A minibinder for outer dynein arm-docking complex subunit 4

The target is outer dynein arm-docking complex subunit 4 from Clupeocephala.

Target sequence: MSDNEGEQGPKSTFSIYIAEGEQLFNKREYTKAIQSYSTALTLQPEDKNCLVARSKCYVKLGDSENALKDAEASLKEDKKFFKVLFSERKVHSHYRSKVLQLKKKKKTFF

Starting binder: SEQEEKQKLVNEILDLELELIDETEKSNDATLGLKALVVLRKSIEKIANDDNIPIEELKSIIRILKSYIKKFKEARAQQ

Every structure and every change in binding described here comes from computation, not measurement.

The first variant makes the swaps E17Q, A30E and L34F in the starting binder, the initial baseline. Binder E17, on helix 1, touches target V99; on helix 2, A30 meets target F82 and F86, and L34 meets only F82. The variant is predicted to perform better and becomes the baseline. Q17 keeps its contact, E30 adds target K83, and F34 spreads across target L68, A71, E72, F82 and L85. The broad ring plausibly fills this patch better than leucine, though its contribution is not isolated.

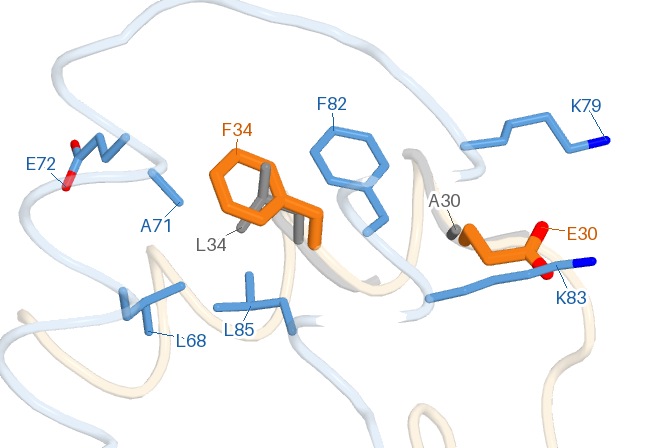
L34F and A30E near target L68, F82 and K83, with old side chains gray, new ones orange and target residues blue. Only one of the repeated predictions is pictured each time, with dashes for its possible hydrogen bonds; the text follows the consensus of the predictions, so the two can differ.

I21D and F34Y alter that ring and the binder isoleucine lying against target H92, Y95 and R96. With both in place, predicted affinity is far lower, so the baseline stands. D21 hydrogen-bonds to H92 and pairs with R96 but leaves Y95. Y34 hydrogen-bonds to the target backbone at A71 and E72 but leaves L68 and L85. The new polar bonds probably fail to repay the lost nonpolar packing.

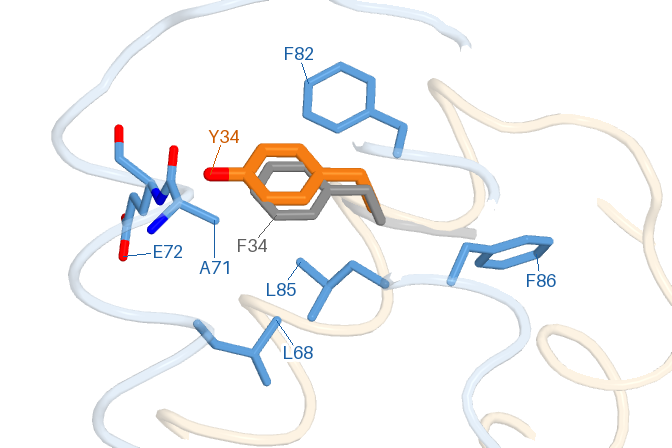
F34Y among target L68, A71, E72, F82 and L85.

Next come Q7F, L18Q and R41W. Binder Q7 hydrogen-bonds to the backbone of target K106, and L18 rests on target R96, V99, L100 and K103. Binder R41 lies along target L68, K69 and Y95 and forms a salt bridge with E72. These swaps are expected to weaken the complex greatly and are dropped. No reliable binding pose emerges, so the new contacts are unknown, although tryptophan cannot supply arginine's charge.

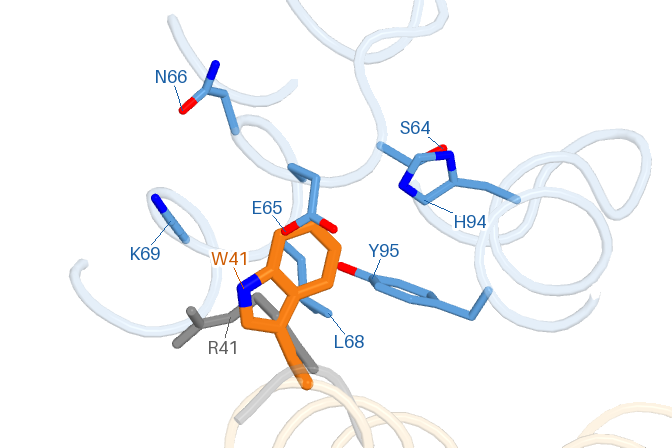
R41W, laid onto the earlier design's pose, near target E65, L68, K69 and Y95.

T31F, V38Y and R41Y put aromatic rings along binder helix 2, where T31 grazes target E77 and F82, and both V38 and R41 contact target E72. Per the model, recognition is probably much impaired, and the baseline stays. The binder cannot be placed with confidence; crowding and the loss of the R41 salt bridge are possible causes.

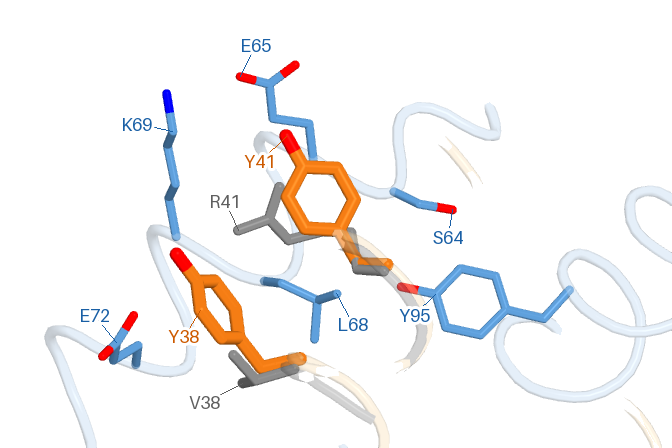
R41Y and V38Y near target L68, K69, E72 and Y95.

V38I, R41N and K42R change the binder residues gathered around target E72. The computed outcome is a decline in binding, and the swaps are set aside. I38 and R42 preserve their contacts with E72, while N41 touches target E65 and hydrogen-bonds to Y95 but loses L68, K69 and E72. The short, neutral asparagine is therefore the likeliest cause.

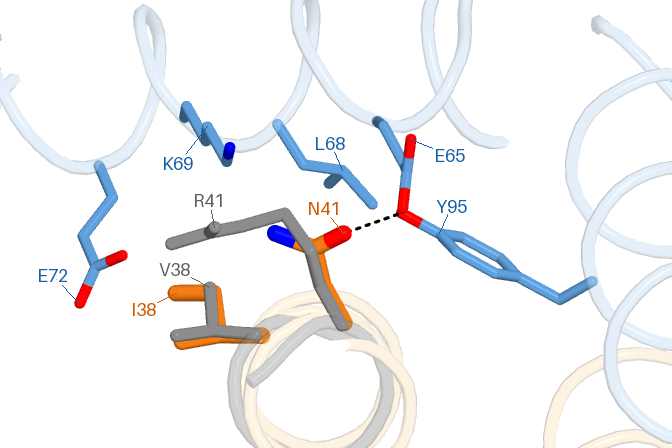
R41N and V38I beside target E65, E72 and Y95.

Another variant combines D22T, F34L, I44V and S60A. Binder D22 pairs with target R96, F34 covers the patch around target F82, I44 touches target Y95, K98 and V99, and S60, on helix 3, has no steady contact. It is predicted to perform worse than the baseline and is not kept. T22 hydrogen-bonds to R96, but L34 retains only F82 and V44 only K98. The smaller side chains appear to leave nonpolar surface uncovered.

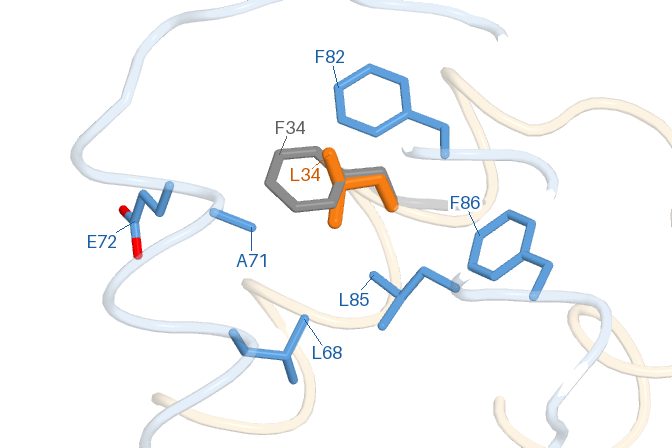
F34L facing target L68, A71, F82 and L85.

D15G, I21G and R41H replace the binder's salt-bridge partners for target K103 and E72, together with the isoleucine on target H92, Y95 and R96. Once they are in the sequence, modelled affinity is much lower, and the baseline holds. G15 loses steady contact, G21 only brushes H92, and H41 keeps target L68 and Y95 without reaching E72. Besides removing contacts, the flexible glycines may destabilize helix 1.

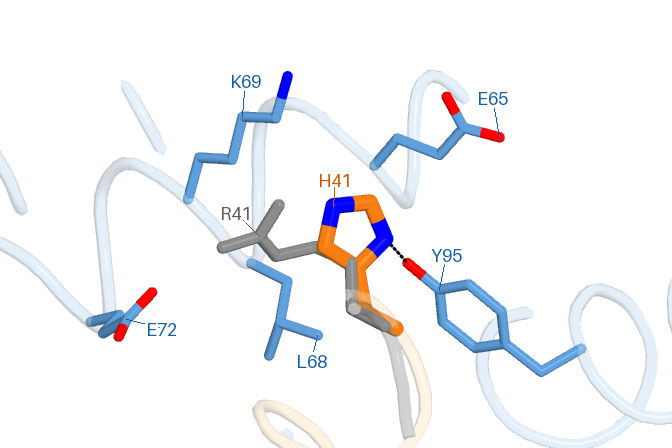
R41H near target L68, E72 and Y95.

V10Y, N11V and D15W fall on binder helix 1. V10 touches target K106, N11 skims K106 and F110, and D15 pairs with K103. The set is expected to weaken the complex severely and is discarded. There is no dependable pose to interpret, but trading an acid for a bulky ring may suit this lysine-rich stretch of the target poorly.

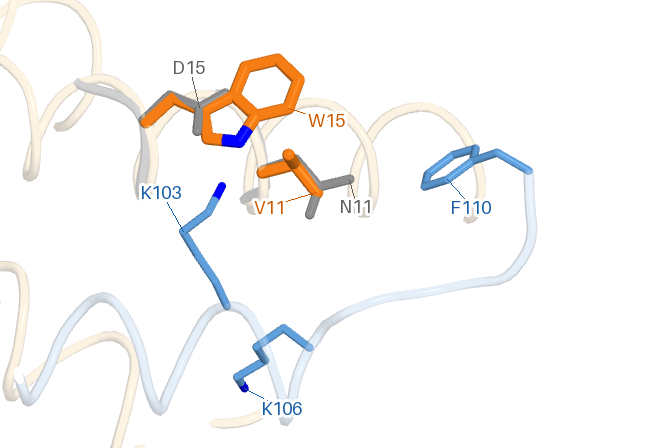
D15W and N11V, laid onto the earlier design's pose, near target K103, K106 and F110.

D15L, E25Y, E30R and F34L come together. Binder D15 pairs with target K103 and E25 with target R89 and R96, while E30 and F34 share target F82. The model suggests sharply impaired recognition, so none is retained. The bound arrangement is uncertain. Removing these acids and adding an arginine probably makes a poorer match for the target's basic surface, and the smaller L34 may add to the cost.

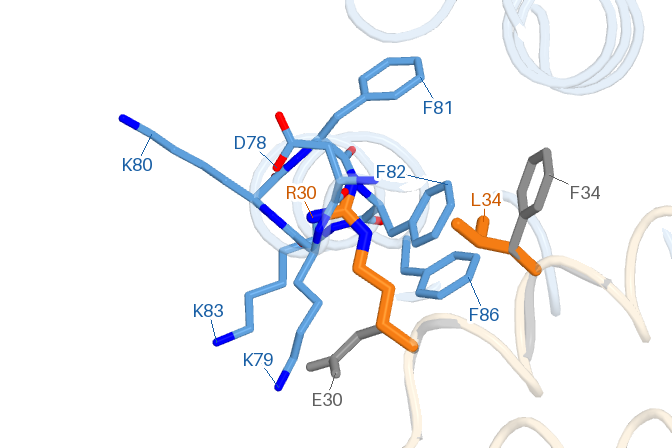
F34L and E30R, laid onto the earlier design's pose, near target K79, F82, K83 and F86.

F34M, K35R and V38Y alter binder helix 2, where F34 spans target L68 and F82, K35 lightly touches target E77, and V38 rests on E72. The predicted result is a steep decline, leaving the baseline in place. M34 touches only target K79 and F82, and neither R35 nor Y38 holds a steady contact. Binder L37 and R41 also lose target L68, which suggests that the helix sits less snugly on this patch.

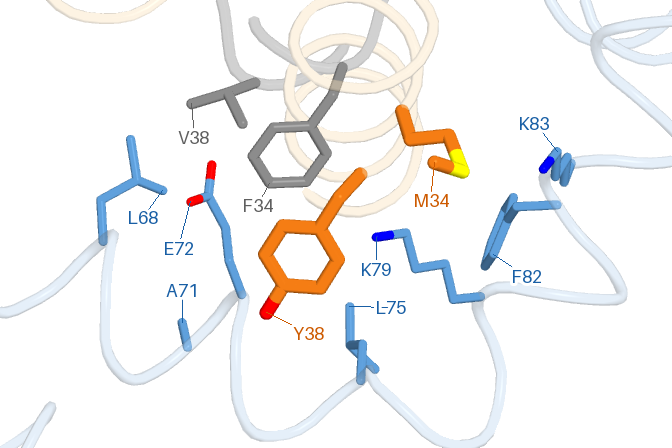
F34M and V38Y near target L68, E72, K79 and F82.

The next swaps are K8R, L18E, D22T and F72L. Binder L18 lies against target R96, V99, L100 and K103, and D22 pairs with R96; binder K8 and F72 make no steady contact. This variant is predicted to outperform the baseline and replaces it, with all its swaps carried forward. E18 forms a salt bridge with K103 and T22 hydrogen-bonds to R96, while R8 and L72 still lack steady contacts. An acid set among basic residues plausibly outweighs the lost leucine packing. D22T also appears in an earlier, weaker variant, so its own value is unclear.

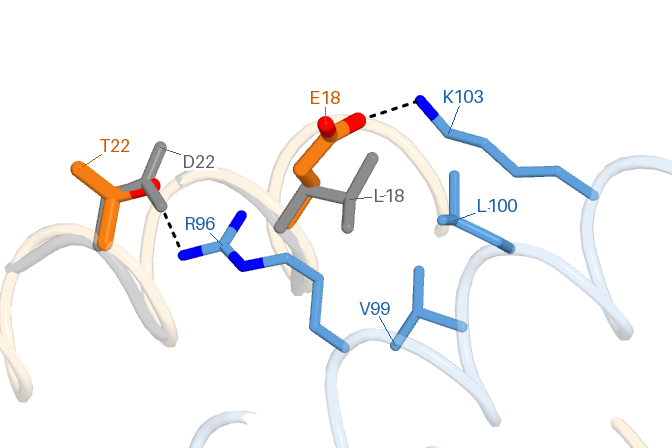
L18E and D22T beside target R96, V99, L100 and K103.

T24V and E30W replace a binder threonine hydrogen-bonded to target H92 and a glutamate lying on target F82 and K83. With these swaps, computed affinity is far lower, and both are dropped. No trustworthy pose is available to show why. Tryptophan may be too bulky here, but the effects cannot be separated.

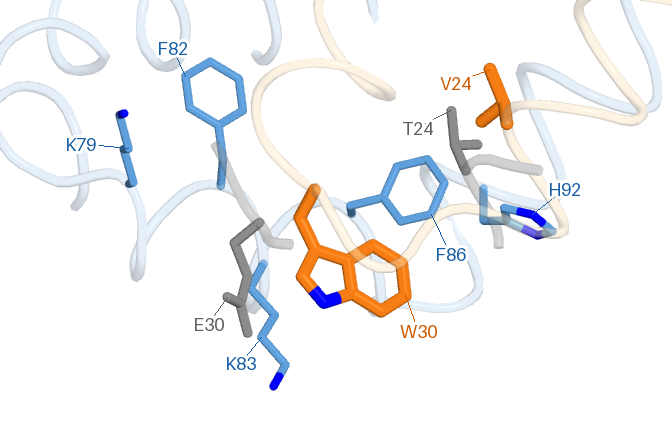
E30W and T24V near target F82, K83, F86 and H92.

L14A, E25P and R41Y affect widely spaced contacts: binder L14 with target L102 and K103, E25 with target H92 and R96, and R41 with target E72 and its neighbors. A much weaker complex is expected, and the baseline is unchanged. The model settles on no clear pose. Lost packing and salt bridges could contribute, as could proline's tendency to disrupt a helix.

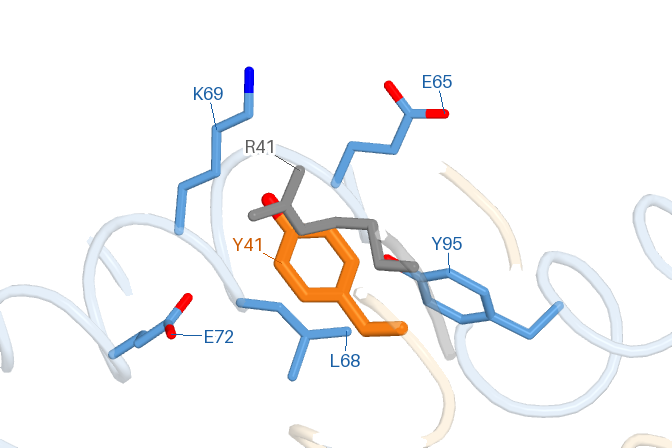
R41Y among target E65, L68, K69, E72 and Y95.

L14S and E25S revisit the binder positions touching target L102 and R96, this time leaving R41 alone. Per the model, they probably impair recognition severely, and neither is kept. The pose is again unresolved, but the result suggests that at least one of these helix 1 positions needs more than a small polar side chain.

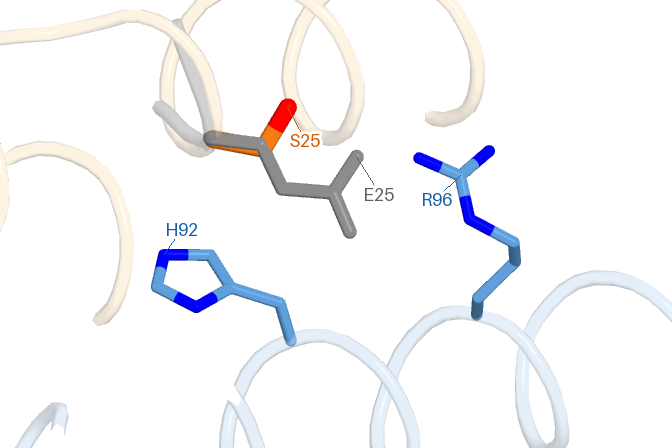
E25S, laid onto the earlier design's pose, beside target H92 and R96.

E5I and T24I change a binder glutamate with no steady target contact and the threonine bonded to target H92. The computed outcome is an improvement, and this variant becomes the baseline. I5 has no steady contact either, and I24 only grazes H92, so the new side chains' contacts do not explain the gain. Elsewhere, binder E4 and R8 now touch target F110 and Q7 touches T108, perhaps reflecting a small adjustment of helix 1. The hydrogen bond at position 24 appears dispensable, making its loss a poor explanation for the earlier result with T24V and E30W.

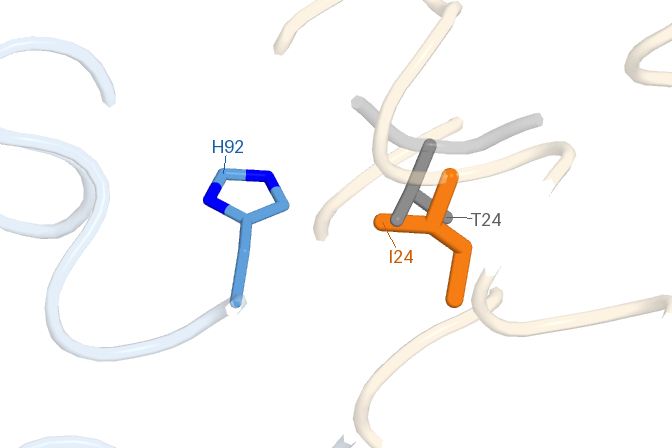
T24I beside target H92.

R41F and I47V replace the binder arginine paired with target E72 and an isoleucine touching target L102. The variant is predicted to perform far worse than the baseline and is set aside. V47 keeps L102 and gains a backbone hydrogen bond to target K106. F41 retains target L68 and Y95 but loses K69 and E72, suggesting that nonpolar packing alone cannot stand in for arginine.

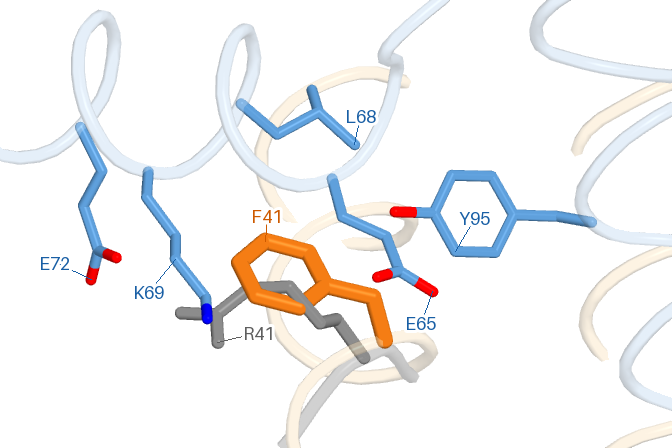
R41F near target L68, K69, E72 and Y95.

N11S, Q17W, E30I and R41V are made together. Binder N11 touches target K107 and hydrogen-bonds to the T108 backbone, Q17 meets target V99, E30 meets target F82 and K83, and R41 pairs with E72. With these in place, expected affinity is much lower, so the baseline remains. W17 adds target L102 and I30 keeps its neighbors, but S11 loses steady contact and V41 retains only target Y95. Binder E4 and Q7 also lose contacts near the target's tail. These losses likely outweigh the added packing.

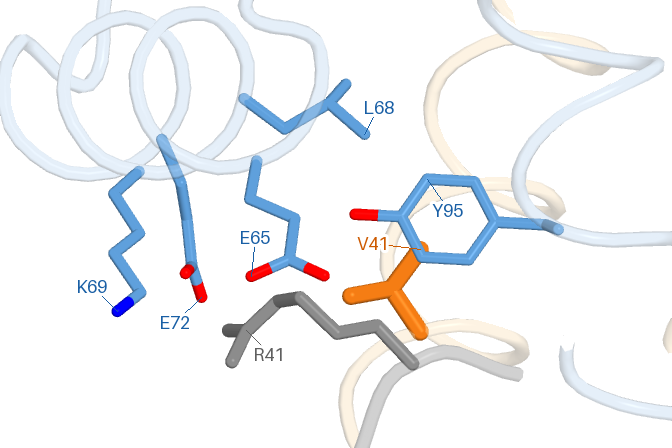
R41V facing target L68, K69, E72 and Y95.

I21E, R41L and I47L alter the binder's contacts with target Y95 and R96, with the E72 region, and with L102, respectively. The model indicates that recognition is probably greatly impaired, and the swaps are not adopted. No convincing pose is found. Placing a charge against Y95 and removing the one that pairs with E72 are both plausible penalties.

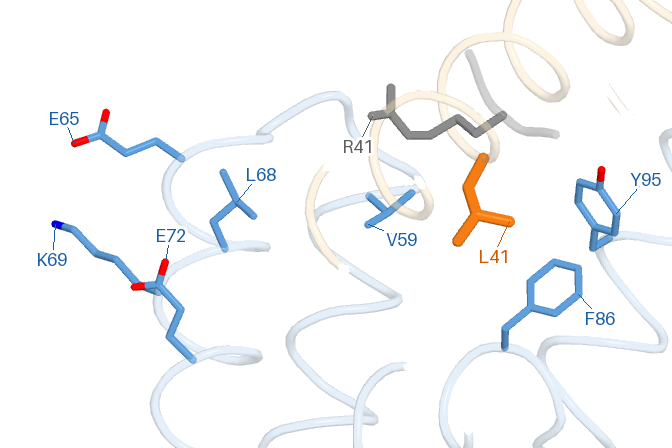
R41L near target L68, E72, F86 and Y95.

The best design overall carries E5I, K8R, E17Q, L18E, D22T, T24I, A30E, L34F and F72L. It is predicted to bind far better than the starting binder, with a confidently modelled interface.

Final binder: SEQEIKQRLVNEILDLQEELITEIEKSNDETLGFKALVVLRKSIEKIANDDNIPIEELKSIIRILKSYIKKLKEARAQQ

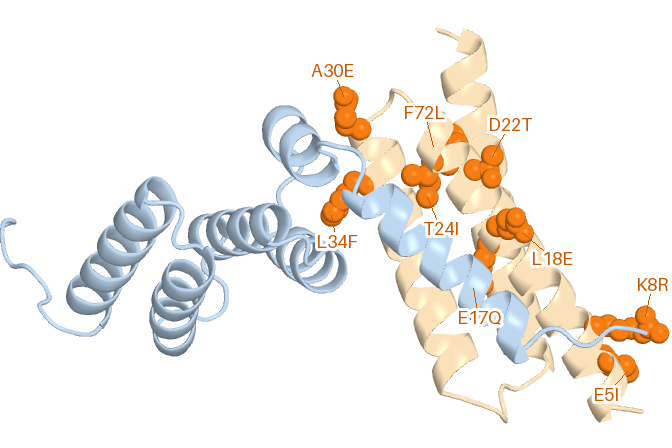
The whole final complex, with the target pale blue, the binder pale orange and side chains that differ from the start as orange spheres.

The predictions favor a binder whose first two helices combine nonpolar packing with well-placed charges. On helix 2, they favor phenylalanine at 34 for the patch around target L68, F82 and L85, and arginine at 41 to lie along target L68 and Y95 while pairing with E72. Binder L37 and I44 extend the nonpolar face. On helix 1, they favor hydrophobic L14 and I21 against target L102 and Y95, and acids at 15, 18 and 25 facing the basic stretch formed by target R96, K103 and K107. Binder Q7 and N11 add hydrogen bonds to the backbone near the target's tail, whereas position 24 needs no hydrogen bond.

The predictions disfavor variants that replace R41, exchange F34 for leucine, methionine or tyrosine, shrink L14, put an acid or glycine at 21, or remove the acids at 15 and 25. Variants with tyrosine at 38 or tryptophan at 30 also fare poorly. Because every swap comes with others, these preferences are inferences, best supported where the pattern recurs, as it does at binder positions 34 and 41.